A phenylalanine sits on a helix of our target, a bacterial UPF0033 domain-containing protein, with a lysine beside it and a glutamate about a turn away. The site runs along this helix and onto neighboring strands and loops. The binder is a 112-residue nanobody, and both chains are numbered sequentially.

Target sequence: MRLTAEPAQTICDDTGQTYVVDAHLDVRGLICPAPALESLKATMALRPGQVLEIVGDWVESKFEVPAAILRPGFSILAILEDEESDLWKIYVRRDH

Starting nanobody: EVQLVESGGGLVQAGGSLRLSCVASGITGGLKDMAWYRQPPGNERDWVATISRRRTYYADSVKGRFTVSRDNAKNTLYLQMNSLEPEDTATYYCWDYDRLIWGQGTLVTVSS

Here is the predicted structure of the unmutated complex.
Amino acid sequence: MRLTAEPAQTICDDTGQTYVVDAHLDVRGLICPAPALESLKATMALRPGQVLEIVGDWVESKFEVPAAILRPGFSILAILEDEESDLWKIYVRRDH
Amino acid sequence: EVQLVESGGGLVQAGGSLRLSCVASGITGGLKDMAWYRQPPGNERDWVATISRRRTYYADSVKGRFTVSRDNAKNTLYLQMNSLEPEDTATYYCWDYDRLIWGQGTLVTVSS
């Protein structure tokens, strides 16, 4: 996974496809169900095709956020973890 | 190339049981964080259960009836489904959190 420093953040997935990150949500310090609810709300506020970066630090939310995003059929583009901290990042796309 | 293939679906009467399997092929290093989802006729793909290296998690609608487990020697994820209800009718998918891939699905039909 590679991030490119530009006026707008981009990410690159394992297939080499790049995406512009259109919005950012920070749910660190929140516990269930708030991270999943806020993530879905933020994703629904995007236009179709747009990408949201979600940053969190609670392990159960790493699984609960994908459940909330996948239910309406949106995509998970990447899940990144920092092995030395509890920090995770999930990149989602509103597909429709 | 890693692929997930579900099996074990079928037609079962309400109150019955089924065990689903999800075999990961092309994998090295074993299974990590995995889940079962299901998509009932009518569209949305709902989360069912997750197994991580330390814990299992279940949707409220299946707690006490479904059990997720795995056999790392066989790279296989299982879902034991007991006390099945017609509302459990769906195509069941396994999901790999690390590789972001779905299986092709296995259909479970629960008749009343």
């Amino acid at each position: 996974m590679r991030l490119t420093a530009e006026p707008a953040q981009t990410i690159c997935d394992d297939t080499g496809q790049t995406y512009v990150v259109d919005a950012h949500l920070d749910v660190r310090g929140l516990i269930c169900p708030a991270p999943a609810l806020e993530s879905l709300k933020a994703t629904m506020a995007l236009r179709p095709g747009q990408v949201l970066e979600i940053v969190g630090d609670w392990v159960e939310s790493k699984f609960e956020v994908p459940a909330a995003i996948l239910r309406p059929g949106f995509s998970i583009l990447a899940i990144l973890e920092d092995e030395e901290s509890d920090l995770w990042k999930i990149y989602v796309r509103r597909d429709h | 190339e890693v692929q997930l293939v579900e099996s074990g679906g079928g037609l079962v009467q309400a109150g019955g049981s089924l065990r689903l399997s999800c075999v990961a092929s092309g994998i090295t290093g074993g299974l990590k964080d995995m889940a079962w989802y299901r998509q009932p006729p009518g569209n949305e793909r709902d989360w069912v259960a997750t197994i991580s290296r330390r814990r299992t998690y279940y949707a409220d609608s299946v707690k006490g009836r479904f059990t997720v487990s795995r056999d790392n020697a066989k790279n296989t994820l299982y879902l034991q489904m007991n006390s099945l209800e017609p509302e459990d009718t769906a195509t069941y998918y396994c999901w790999d959190y690390d590789r972001l891939i779905w299986g092709q699905g296995t259909l479970v039909t629960v008749s009343s």

All structures and binding effects here are computed, and none has been measured in a lab.

That phenylalanine is the target's F63, initially surrounded by the binder's D33, T50, S52, Y57 and Y97. In each round, a script mutates the incumbent, the best design so far, and the variant is compared with it.

## Round 1: positions 57 and 100

Y57->P + L100->F is expected to hurt badly. In the starting design, Y57 in CDR2 lies against the target's E60 and F63, while L100 in CDR3 meets its strand residues I76, A78 and I79. The variant has no reliable placement. Proline removes an aromatic ring and constrains the backbone, and phenylalanine adds bulk, so either could be responsible.

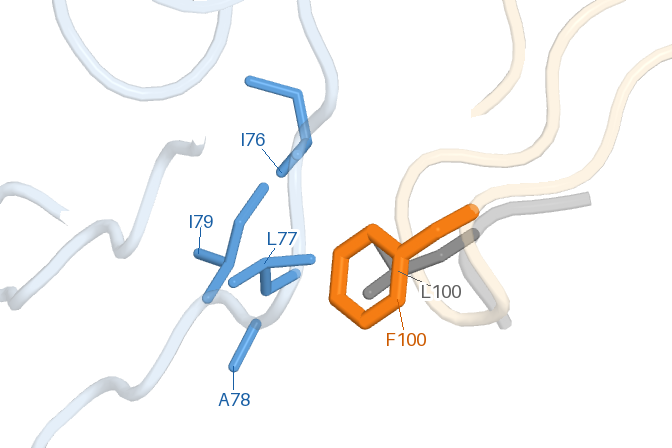
L100->F beside the target's I76, L77, A78 and I79, with the old side chain gray, the new one orange and target residues blue. The close-ups each come from a single predicted structure, whose polar contacts are dashed; some don't hold up in repeat predictions, and the text doesn't count them.

## Round 2: positions 57 and 100

With Y57->R + L100->W, the nanobody is predicted to bind far more weakly. Arginine could in principle pair with the target's E60, but it gives up tyrosine's ring next to F63, and tryptophan needs much more room against the strand than leucine. No dependable complex emerges to tell these effects apart.

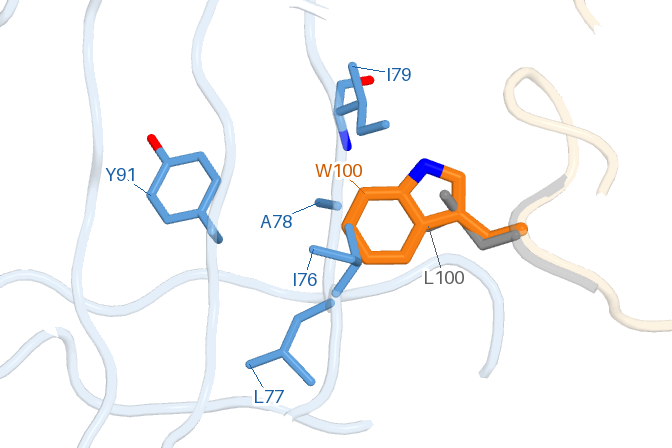
L100->W, laid onto the earlier design's pose, with the target's I76, L77, A78, I79 and Y91.

## Round 3: position 50

T50->D is expected to hurt severely. The CDR2 threonine rests against the target's F63, and with aspartate the binding geometry becomes uncertain. A likely reason is that a carboxylate gives up water and gains little beside a nonpolar ring.

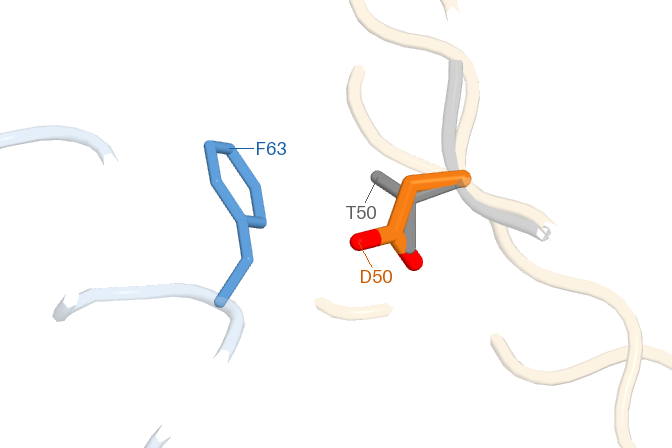
T50->D next to the target's F63.

## Round 4: position 97

Y97->I is predicted to weaken binding. The CDR3 tyrosine spans the target's F63 and P66, whereas isoleucine keeps only F63. The nanobody shifts, with its W95 picking up P66 and its W47 losing the target's A67. A shorter hydrophobic side chain apparently cannot cover the same stretch of helix.

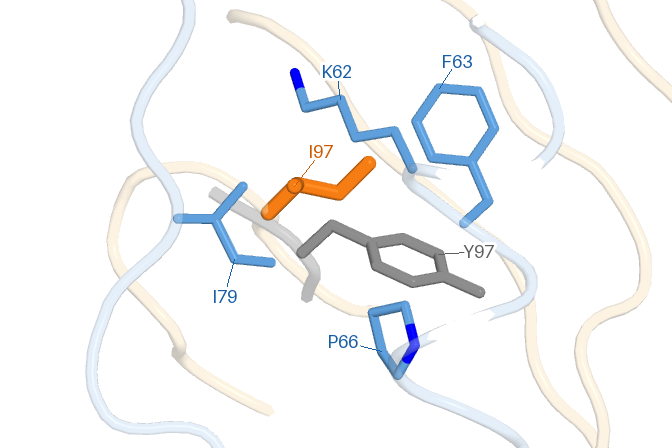
Y97->I with the target's K62, F63, P66 and I79.

## Round 5: positions 97 and 100

Much weaker binding is predicted for Y97->F + L100->W. Phenylalanine keeps the ring that meets the target's F63 and P66 and drops only the hydroxyl, while tryptophan again enlarges the side chain facing the strand. Crowding is plausible, but the variant's placement is unresolved, and the hydroxyl may matter too.

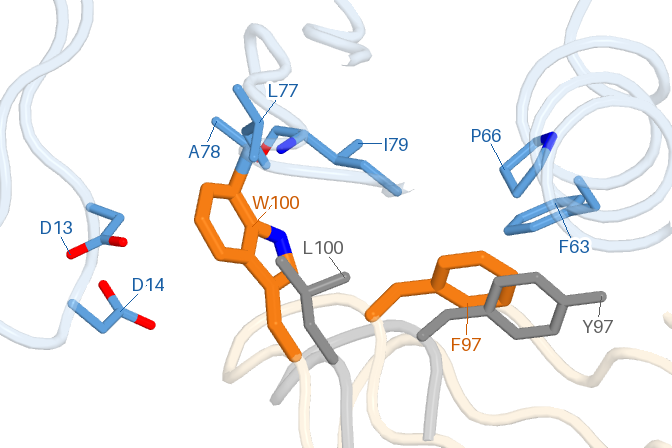
L100->W and Y97->F with the target's D13, D14, F63, P66, L77, A78 and I79.

## Round 6: position 100

On its own, L100->F is expected to hurt. Leucine's fit against the target's I76, A78 and I79 gives way to an uncertain arrangement, suggesting that a rigid ring suits this surface poorly. The setback is smaller than in round 1, so the proline there probably added damage.

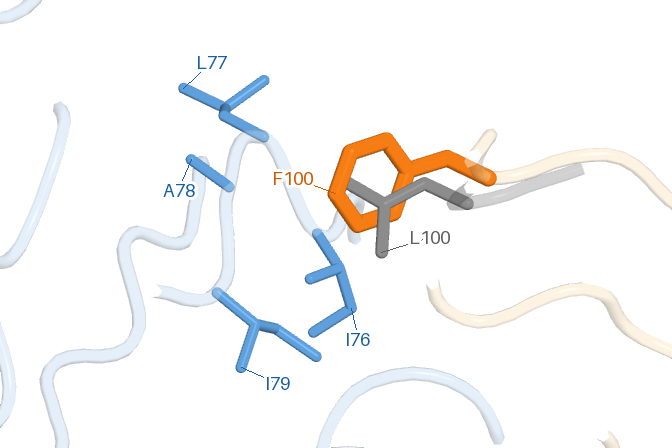
L100->F facing the target's strand from I76 to I79.

## Round 7: positions 55 and 95

R55->H + W95->F is predicted to bind far more weakly. In the incumbent, R55 in CDR2 forms a salt bridge with the target's E60, and W95 in CDR3 leans on its L70. Histidine is shorter and mostly neutral, and phenylalanine offers less surface than tryptophan. The model cannot settle on a complex, and neither mutation can be singled out.

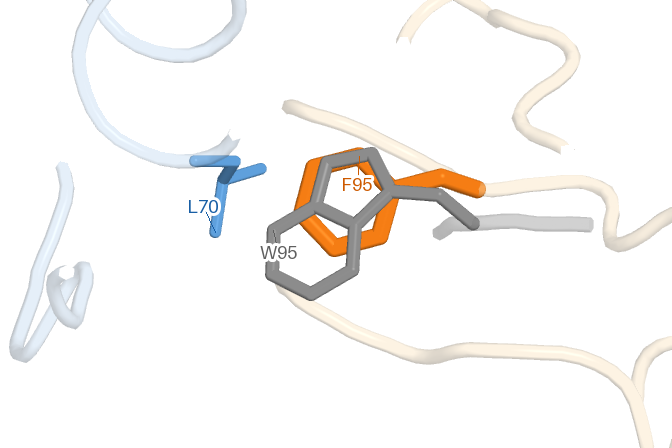
W95->F near the target's L70.

## Round 8: position 55

R55->N is expected to help, and it becomes the incumbent. The salt bridge to the target's E60 disappears, and asparagine makes no lasting contact in its place, so the contacts do not explain the gain. The bridge does appear dispensable, which hints that round 7's trouble came from histidine itself or from the change at 95.

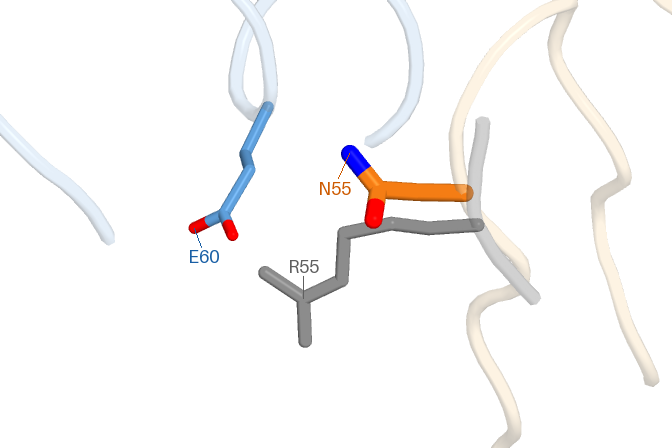
R55->N near the target's E60.

## Round 9: positions 95 and 97

Added to the new incumbent, W95->L + Y97->I is expected to hurt greatly. W95 contacts the target's L70, and Y97 now reaches I79 as well as F63 and P66. With both rings replaced, no convincing binding mode remains. Smaller aliphatic side chains probably leave too much of this nonpolar surface uncovered.

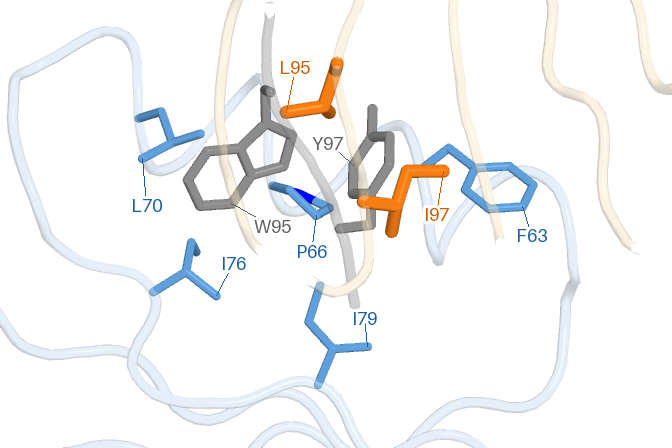
Y97->I and W95->L with the target's F63, P66, L70, I76 and I79.

## Round 10: position 33

Predicted binding drops sharply with D33->I. This CDR1 aspartate both touches the target's F63 and forms a salt bridge with its K62. Isoleucine might suit the ring, but it offers nothing to the lysine's charge, which may be why the variant finds no clear position on the target.

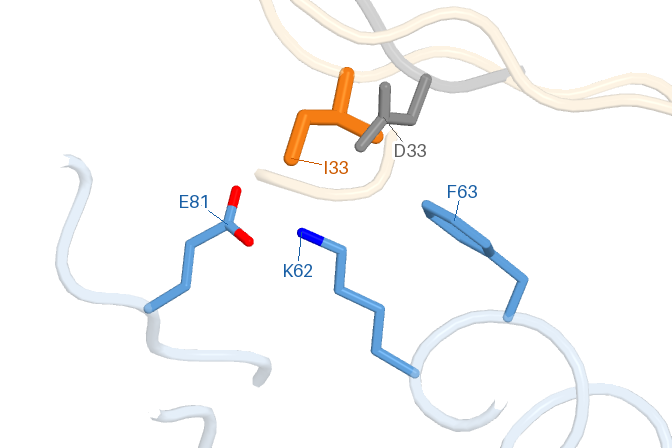
D33->I with the target's K62, F63 and E81.

## Round 11: position 100

With L100->V, the nanobody is predicted to bind more tightly, and the mutation joins N55 in the incumbent. Leucine was touching the target's I76, L77 and I79, while valine touches I76, L77 and A78. Elsewhere, the binder's E44 loses its salt bridge to the target's R71. Taken with round 6, this suggests that a compact side chain sits more easily against the strand.

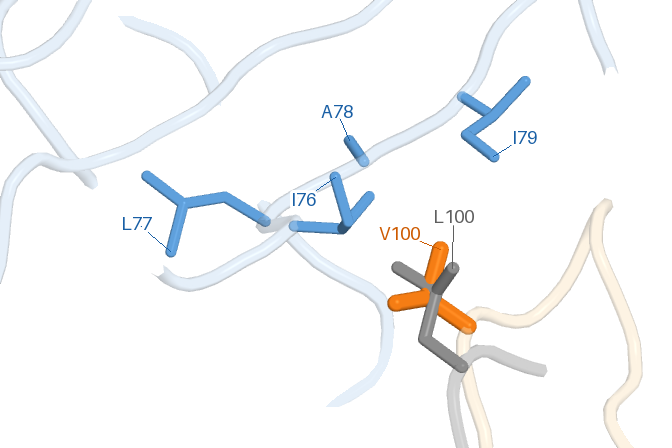
L100->V against the target's I76, L77, A78 and I79.

## Round 12: positions 33 and 57

D33->N + Y57->N is expected to hurt substantially. N33 still touches the target's F63 and avoids aspartate's repulsion with E81, but it loses the K62 salt bridge. N57 holds neither of tyrosine's partners, E60 and F63. The binder's Y97 also loses the target's I79, and the return of the bridge from E44 to R71 does not compensate. Either mutation could account for much of the loss.

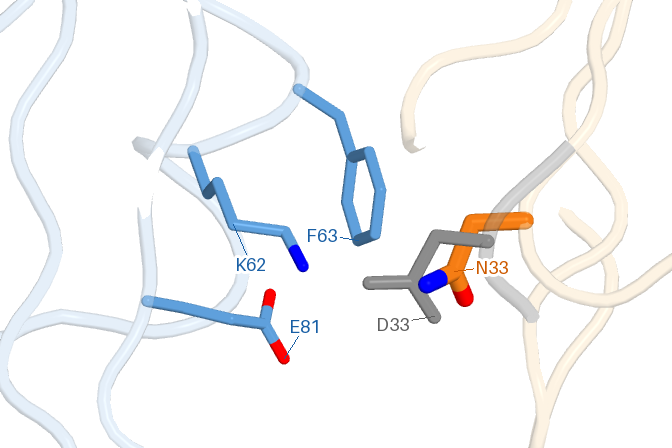
D33->N with the target's K62, F63 and E81.

## Round 13: position 52

The prediction for S52->T is weaker binding. Serine and threonine both contact the target's F63 from CDR2, but the binder's Y97 now loses the target's P66. The extra methyl group may nudge the helix contacts out of alignment.

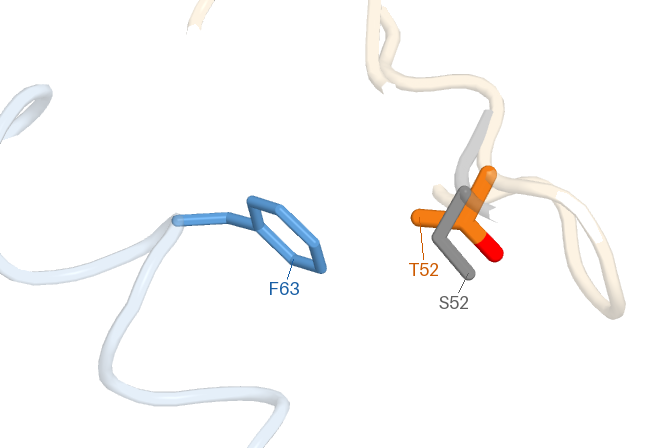
S52->T beside the target's F63.

## Round 14: positions 57 and 97

Y57->T + Y97->I is predicted to bind much more weakly. Both tyrosines border the target's F63, with Y57 extending to E60 and Y97 to P66 and I79. The complex becomes poorly defined without them, plausibly because short, branched side chains cannot replace their broad faces.

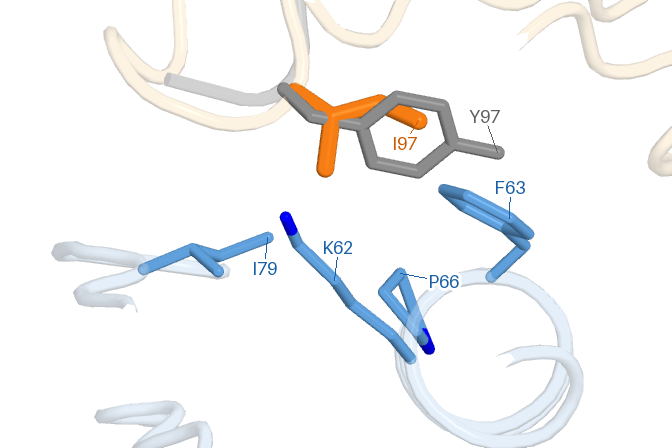
Y97->I among the target's K62, F63, P66 and I79.

## Round 15: position 97

Y97->R is expected to hurt heavily. Arginine has reach, but it brings a positive charge to the target's nonpolar F63, P66 and I79, and the model gives no trustworthy placement. Since isoleucine also fell short, the position seems to need a broad, uncharged side chain.

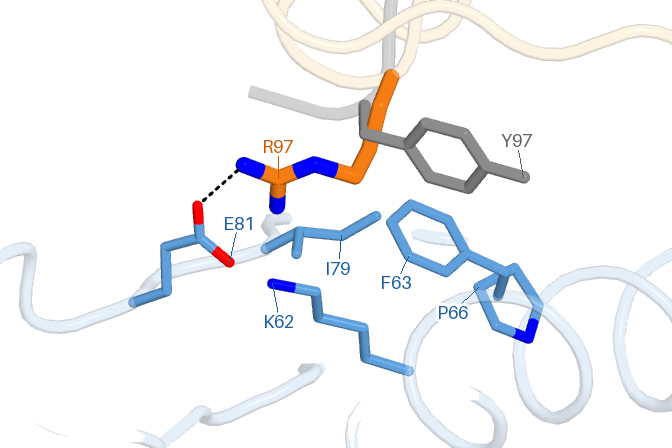
Y97->R with the target's K62, F63, P66, I79 and E81.

## Round 16: positions 52 and 98

S52->G + D98->N is predicted to bind more tightly, and both mutations enter the incumbent. Glycine only grazes the target's F63, where serine rested against it. In CDR3, D98 had a salt bridge with the target's K62 but sat near its like-charged E81. N98 gives up both and just brushes I79 and E81. More room beside F63 or less repulsion could explain the gain, but neither mutation is tested alone.

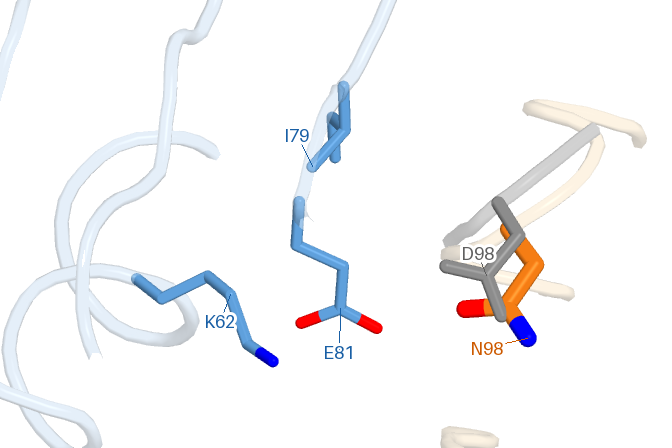
D98->N with the target's K62, I79 and E81.

## Round 17: positions 32 and 50

K32->M + T50->M is expected to hurt a great deal. The first mutation removes a CDR1 salt bridge to the target's E83, and the second puts a longer side chain against its F63. Lost attraction and crowding are both possible, and the predicted complex is too uncertain to separate them.

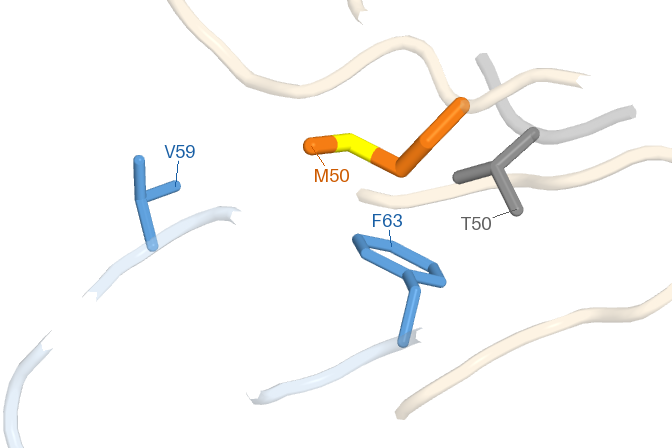
T50->M near the target's V59 and F63.

## What this target wants

The best design comes from round 16 and carries S52->G + R55->N + D98->N + L100->V. It is predicted to bind far more tightly than the start, with a confidently modelled interface.

Final nanobody: EVQLVESGGGLVQAGGSLRLSCVASGITGGLKDMAWYRQPPGNERDWVATIGRRNTYYADSVKGRFTVSRDNAKNTLYLQMNSLEPEDTATYYCWDYNRVIWGQGTLVTVSS

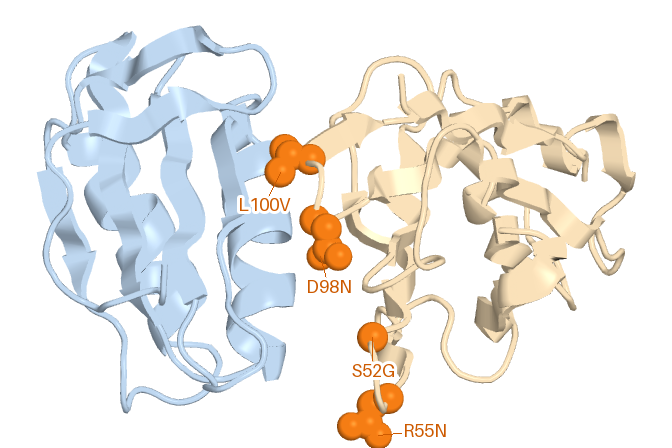
The final complex, with the target pale blue, the binder pale orange and side chains that differ from the start as orange spheres.

Around the target's F63, the predictions favor broad aromatic side chains at binder positions 57 and 97, a small neutral threonine at 50, and little bulk at 52. Against the target's I76, A78 and I79, they favor a compact valine at 100. The binder's W95 ends up beside the target's I76, and the framework residues Y37, W47 and W102 cover its A67 and L70, with Y37 also hydrogen bonding to the A67 backbone.

Among the charges, the predictions support keeping the binder's D33 opposite the target's K62. The final model also pairs binder K32 with target E83, R53 with E81 and D46 with R71, though none of these is tested in isolation. Salt bridges are not all worth keeping, as neutral asparagine is favored at 55 and accepted at 98. The predictions argue against rings at 100, aspartate at 50, a methyl branch at 52, and shorter or charged replacements for Y97.